Researcher: What is the target, and where does the binder sit on it?

Modeller: The target is an ArpU family transcriptional regulator from Paenibacillus. The binder, a nanobody, is modelled against an almost entirely helical surface of hydrophobic, polar and charged residues. All structures and binding effects here are inferred by computation, not measured.

Researcher: The target sequence is: MSKDVRAPLEKLFSRYRLYKRSERMKSPTIETKITPSYEQRLHGNTNTISKPVEDAVLREIEITERRRSYISTVEKAVEMLDEPEREIIEMRYMQKDYICDYHVYDQLGIGNPTYRRRRDAAMERLNVLLETVIMDERSIV

The starting nanobody is: QLQLVESGGGLVQAGGSMRLSCAASRNVDDVLVGWHRQAPGKQRELVAKLFVELTAYADSVKGRFTISRDNTKNTVYLQMNSLKVEDTAVYYCAAYFAETQQTYWGQGTQVTVSS

Structure prediction before any mutation:
């Protein structure tokens, strides 16, 4: 139940929600349109795409892959929690809209002491599993 | 029970490369895996960790070492490039299982970097 454990994980989940929002805004059609259009311009006019445009497209692909890896890793870690703990973390930290502790344990029909104990146990377990994320701000694959 | 067996160590010249392997007796796809090392007279230190798709490295090896995993072979790798004499150590493979909160260690493999 240390503040040293909770604060870094809450920051991690804030980033998760941001990346998840970006992912939901993107569609396979958008990514497909960008990729085929880029390739078609290269084939249709030999080296007509400028270096800055090409570099921007490659950078966007790298950012998208890094965000996907981040999302996948966080979701897998949460999946490994026992169901009562997982439900708490998913409701409290992984939803699109903010929901406070009170509303989570009220919706789950459990008392605040039970909620806090389960939440804190989950956070301790996640701290170990997500050490790779917490230790290195830029080591997103 | 999990068994971890390291291999691939040996003698290498400074500036050279080497790949360590860690064969696991069961699937480690959803397991936090890592490499640690212990130089003579020093405490064991973290080298690299991998969980799912994300990695972390000790500052002393960033840009030179790469941890990876082949789930079809239940094997974890450490690719070590631009080796330095100070990388000389016994390297240990580790796996942490969240369900039991237990860490398993291999017996280690010696890496010696000559100048």

Numbering runs sequentially along each chain, not by an antibody scheme. What does the starting interface look like?

Modeller: In the binder's CDR2, Phe51 lies against target Thr73, Ala77, Met80, Leu129 and Leu130, and Lys49 pairs with target Glu131. Asp30 in CDR1 forms a salt bridge with target Lys76, while Tyr96 in CDR3 covers target Val128 and Leu129. This design is the initial reference, meaning the best so far, from which each variant is made and against which it is judged.

Researcher: What happens with binder Val52 to Thr, in CDR2?

Modeller: Predicted affinity falls sharply. Valine rests against target Thr73 and Lys76, whereas the variant has no reliably placed complex. Threonine swaps a methyl for a hydroxyl, which may be costly in this design, but there are no dependable contacts to confirm that.

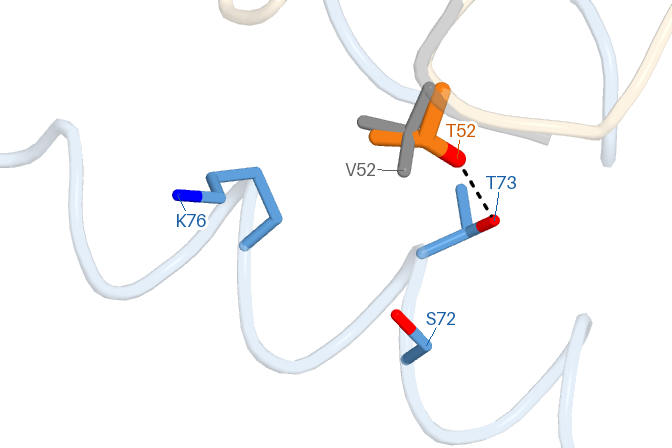
Val52 to Thr beside target Ser72, Thr73 and Lys76, with the old side chain gray, the new one orange and target residues blue. Here and below, any dashes link polar atoms that lie close in one sampled model; the text goes by what most predictions agree on, which may be fewer bonds.

Researcher: And binder Tyr96 to Arg, in CDR3?

Modeller: It is predicted to bind more weakly. The tyrosine ring covers target Val128 and Leu129; with arginine, the binder's placement is uncertain. A flexible, charged side chain is probably a poor partner for those two hydrophobic residues.

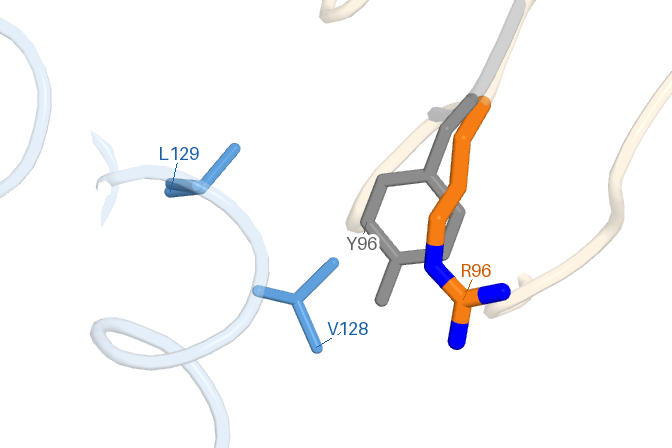
Tyr96 to Arg, overlaid on the reference pose, with target Val128 and Leu129.

Researcher: What about binder Lys49 to Tyr, in CDR2?

Modeller: That mutation is predicted to destabilize the complex severely, so the starting design remains the reference. Tyrosine cannot reproduce lysine's salt bridge to target Glu131, and its bulky ring may fit badly here. No trustworthy pose emerges to separate those possibilities.

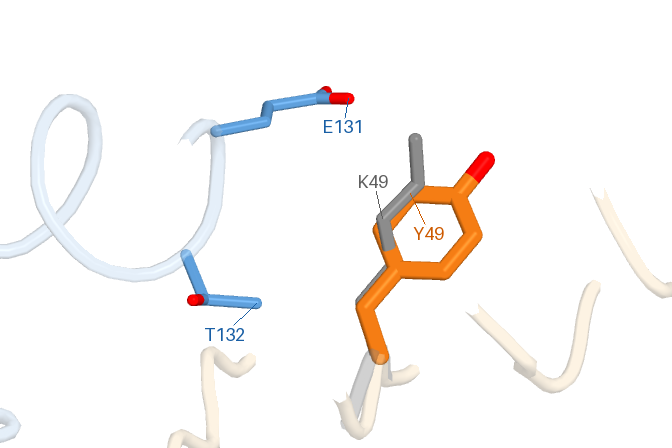
Lys49 to Tyr, overlaid on the reference pose, with target Glu131 and Thr132.

Researcher: How do Leu54 to Phe and Ala56 to Ser fare together in the binder's CDR2?

Modeller: They are predicted to boost binding, and this variant becomes the reference. Leucine touches target Thr73 and Val133; phenylalanine keeps both and adds Ser69, Tyr70, Thr132 and Asp136. Serine, like alanine, meets target Thr132. Binder Lys49 also gains contact with target Thr132, and binder Gln101 with target Arg125. The larger ring plausibly fills space between two helical stretches, though neither mutation is tested alone.

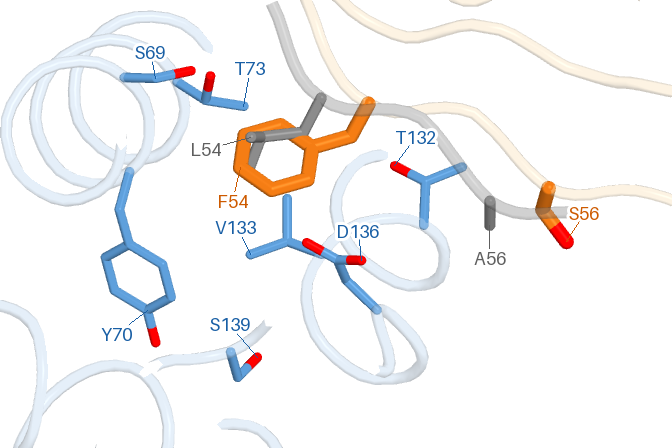
Leu54 to Phe and Ala56 to Ser, with target Ser69, Tyr70, Thr73, Thr132, Val133 and Asp136.

Researcher: What does binder Glu99 to Ser do in CDR3?

Modeller: Predicted affinity is about the same, and the reference stays. Serine removes a negative charge near target Asp82 and keeps the backbone hydrogen bond to target Arg125. That bond needs no particular side chain, and the charge repulsion apparently costs little.

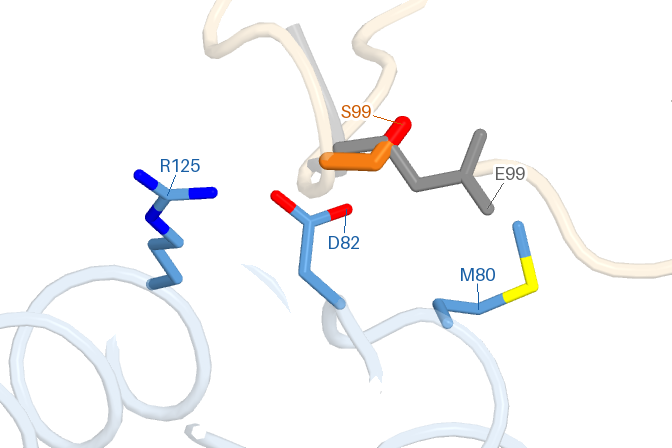
Glu99 to Ser, with target Met80, Asp82 and Arg125.

Researcher: And Tyr96 to Phe with Gln101 to Arg, both in the binder's CDR3?

Modeller: The pair is predicted to diminish binding greatly. Phenylalanine keeps target Val128 but loses Leu129, and arginine only grazes target Arg125, where glutamine sits snugly. New CDR2 contacts with target Thr132, Asp136 and Arg138 do not compensate. Reduced hydrophobic cover or neighbouring positive charges could each be responsible.

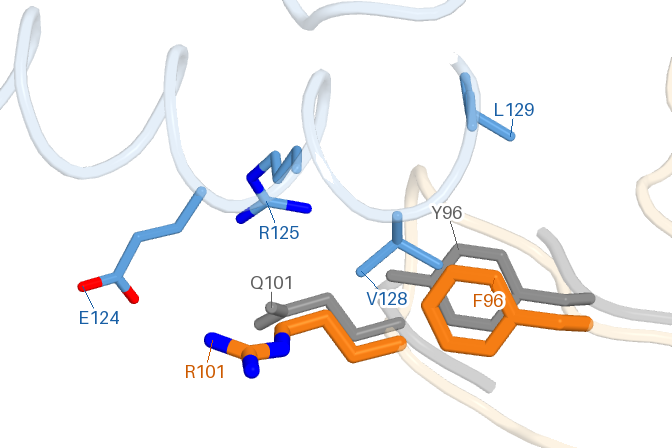
Tyr96 to Phe and Gln101 to Arg, with target Glu124, Arg125, Val128 and Leu129.

Researcher: What about binder Ser56 to Ile?

Modeller: This variant is predicted to bind more tightly and becomes the reference, carrying Phe54 and Ile56. Serine reaches only target Thr132, while isoleucine spans Glu131, Thr132 and Met135, although binder Lys49 loses its contact with Thr132. The branched hydrocarbon likely suits the methionine and the nonpolar parts of the other two side chains.

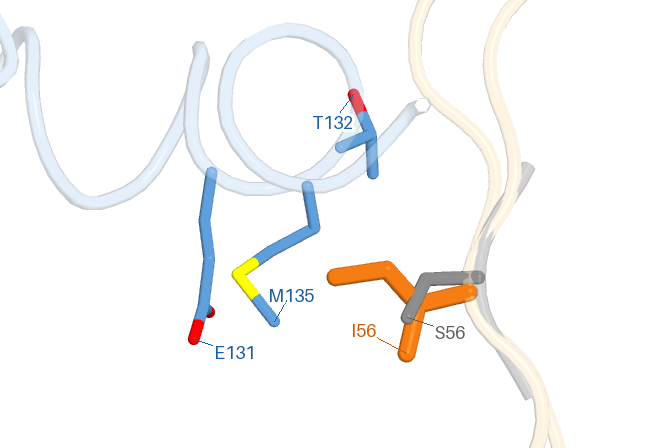
Ser56 to Ile, with target Glu131, Thr132 and Met135.

Researcher: Suppose the binder takes Val52 to Ala together with Ile56 to Thr.

Modeller: Predicted affinity falls steeply. Alanine retains target Thr73 but no longer reaches Lys76, and threonine merely brushes target Glu131, Thr132 and Met135. Binder Lys49 regains target Thr132. Both side chains shrink, so lost packing is a reasonable explanation, with each mutation's share unknown.

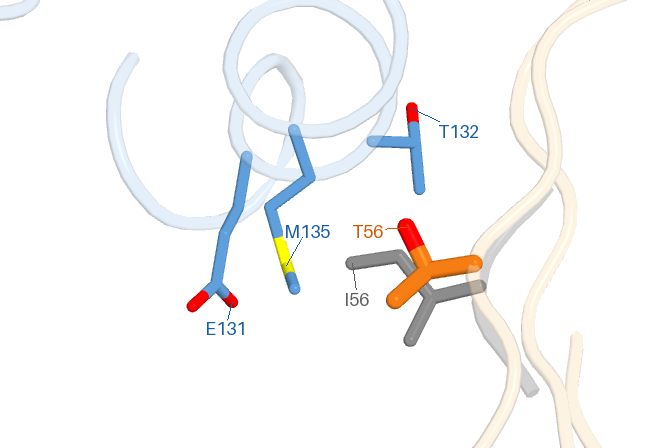
Ile56 to Thr, with target Glu131, Thr132 and Met135.

Researcher: How does binder Lys49 to Asn compare?

Modeller: Predicted binding is essentially unchanged, and the reference keeps lysine. The salt bridge to target Glu131 disappears, and asparagine hardly reaches Thr132. Elsewhere, binder Glu53 and Thr55 gain backbone hydrogen bonds to target Arg138 and Asp136, while some contacts with target Leu130, Glu131 and Arg125 are lost. The bridge thus seems replaceable, which points to bulk as tyrosine's problem here.

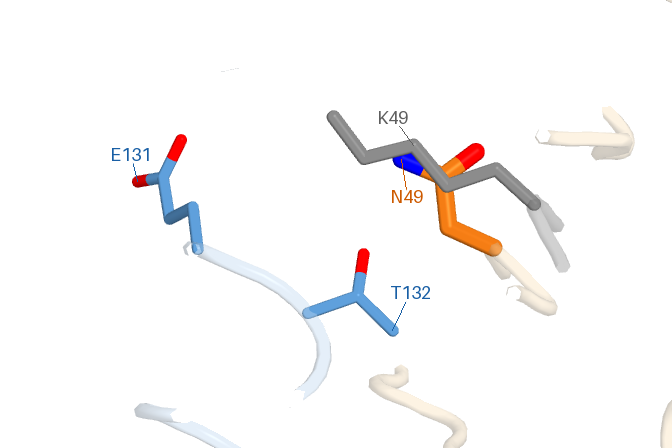
Lys49 to Asn, with target Glu131 and Thr132.

Researcher: And binder Val52 to Glu?

Modeller: It is predicted to destabilize the complex greatly. Glutamate might seem a natural partner for target Lys76, but valine's contacts with Thr73 and Lys76 give way to an uncertain pose. A longer, charged side chain may not fit where the compact valine does.

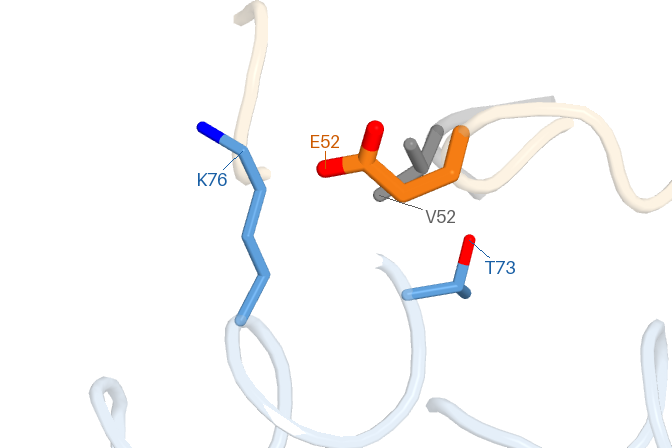
Val52 to Glu, overlaid on the reference pose, with target Thr73 and Lys76.

Researcher: What comes of binder Val28 to Thr, in CDR1?

Modeller: Predicted affinity holds roughly level, and the mutation is not carried forward. Neither side chain makes a consistent contact with the target, which probably explains the indifference.

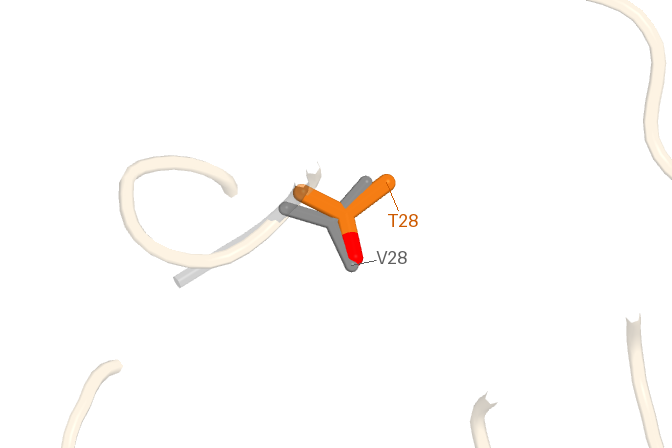
Val28 to Thr, with no target residue near enough to draw.

Researcher: What about binder Leu32 to Met in CDR1, combined with Glu99 to Lys?

Modeller: That variant is predicted to bind far more weakly. Leucine touches target Val128, whereas methionine shifts to Leu129 and Thr132. Lysine forms a salt bridge with target Asp82 and retains the backbone bond to Arg125. These contacts look favorable and do not readily explain the result. Losing leucine's fit may matter, but neither mutation is isolated.

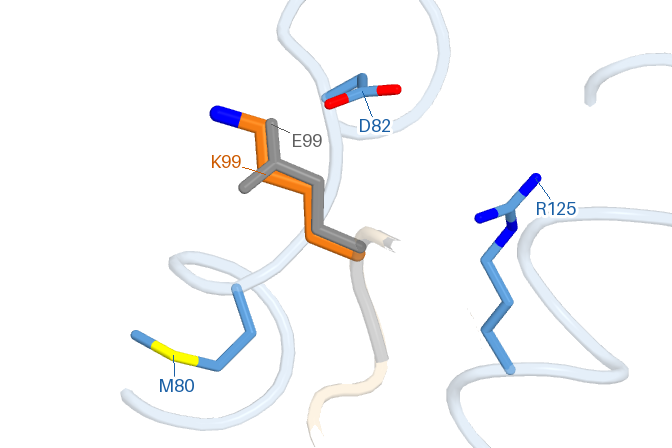
Glu99 to Lys, with target Met80, Asp82 and Arg125.

Researcher: And binder Ile56 to Pro with Tyr96 to Val?

Modeller: Together they are predicted to diminish binding sharply. Proline keeps target Thr132 and Met135 and trades Glu131 for Asp136; valine keeps target Val128 but loses Leu129. Among other shifts, binder Leu32 leaves target Val128 and binder Phe54 leaves target Thr132. Proline may strain the backbone, and valine may be too short to replace the ring.

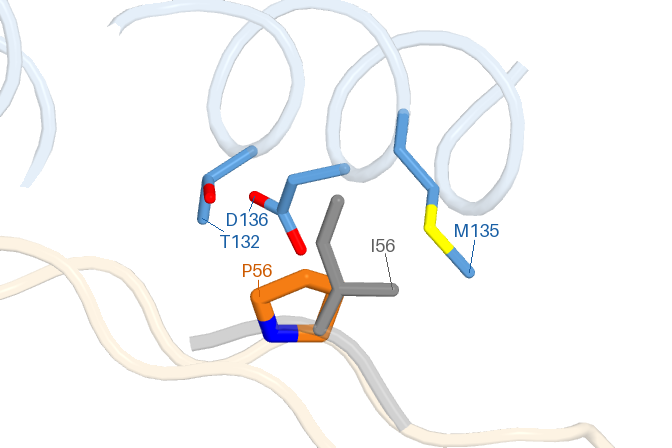
Ile56 to Pro, with the old binder overlaid on the new pose, beside target Thr132, Met135 and Asp136.

Researcher: What does binder Glu99 to Ser do now that Ile56 is present?

Modeller: Again, predicted affinity hardly moves, and glutamate stays. The backbone bond to target Arg125 persists, and removing the like charge near target Asp82 brings no evident benefit.

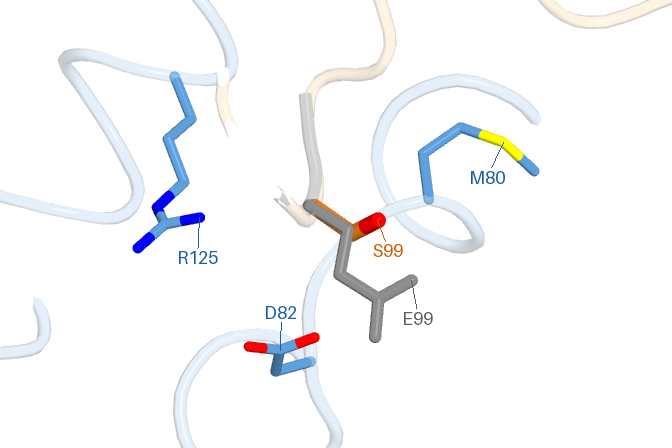
Glu99 to Ser, beside target Met80, Asp82 and Arg125.

Researcher: And binder Val52 to Thr on this reference?

Modeller: Predicted affinity rises, making this the new reference. Threonine gives up valine's contact with target Lys76 but stays against Thr73 and hydrogen bonds to it. Binder Phe51, Glu53 and Phe54 gain target Thr132, Arg138 and Ser139, respectively. Phe51 loses target Ala77 and Leu130, and binder Asp30 loses target Met80. The same mutation is predicted to weaken the starting design severely, so Phe54 and Ile56 may position the loop to give the hydroxyl a partner.

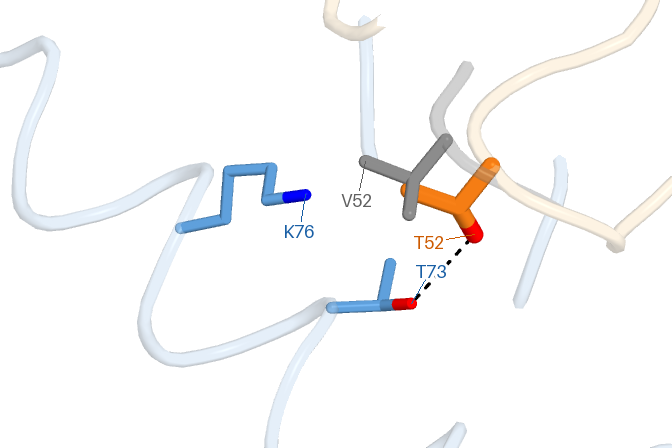
Val52 to Thr, with target Thr73 and Lys76.

Researcher: How does binder Gln101 to Arg fare by itself?

Modeller: It is predicted to destabilize the complex strongly, so glutamine stays. Both side chains lie against target Arg125, but arginine brings a positive charge beside it. Repulsion is the likely cost, even though binder Phe51 recovers target Ala77 and Leu130. This mutation may also account for the earlier paired result, leaving the effect of Tyr96 to Phe unresolved.

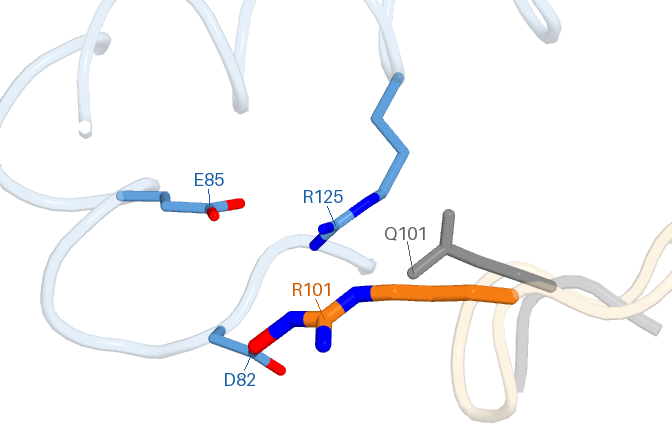
Gln101 to Arg, with target Asp82, Glu85 and Arg125.

Researcher: Which design comes out best overall?

Modeller: The one carrying Val52 to Thr, Leu54 to Phe and Ala56 to Ile, all in CDR2. It is predicted to bind far more tightly than the start, with a confidently modelled interface.

Its sequence is: QLQLVESGGGLVQAGGSMRLSCAASRNVDDVLVGWHRQAPGKQRELVAKLFTEFTIYADSVKGRFTISRDNTKNTVYLQMNSLKVEDTAVYYCAAYFAETQQTYWGQGTQVTVSS

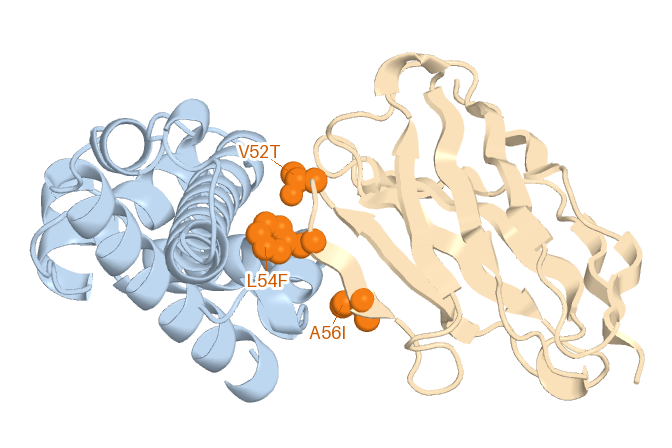
The whole final complex, with the target pale blue, the binder pale orange, and Thr52, Phe54 and Ile56 as orange spheres.

Researcher: So what does this target want from a binder?

Modeller: The predictions favor close packing by CDR2. That means an aromatic ring at binder position 54 reaching target Tyr70, Thr73 and Val133, and a branched hydrophobic residue at 56 against target Thr132 and Met135. Position 52 suits a compact, branched side chain, with threonine preferred once those two are present. Binder Phe51, Leu32 and Tyr96 cover the patch around target Val128 and Leu129, and neutral Gln101 meets target Arg125. Binder positions 28, 49 and 99 tolerate threonine, asparagine and serine, respectively.

The predictions disfavor arginine at binder position 96 or 101, glutamate at 52 and tyrosine at 49. Paired mutations also caution against shrinking 52, 56 or 96, or placing proline at 56. Overall, they favor preserving the hydrophobic fit and keeping positive charge away from target Arg125 over adding salt bridges.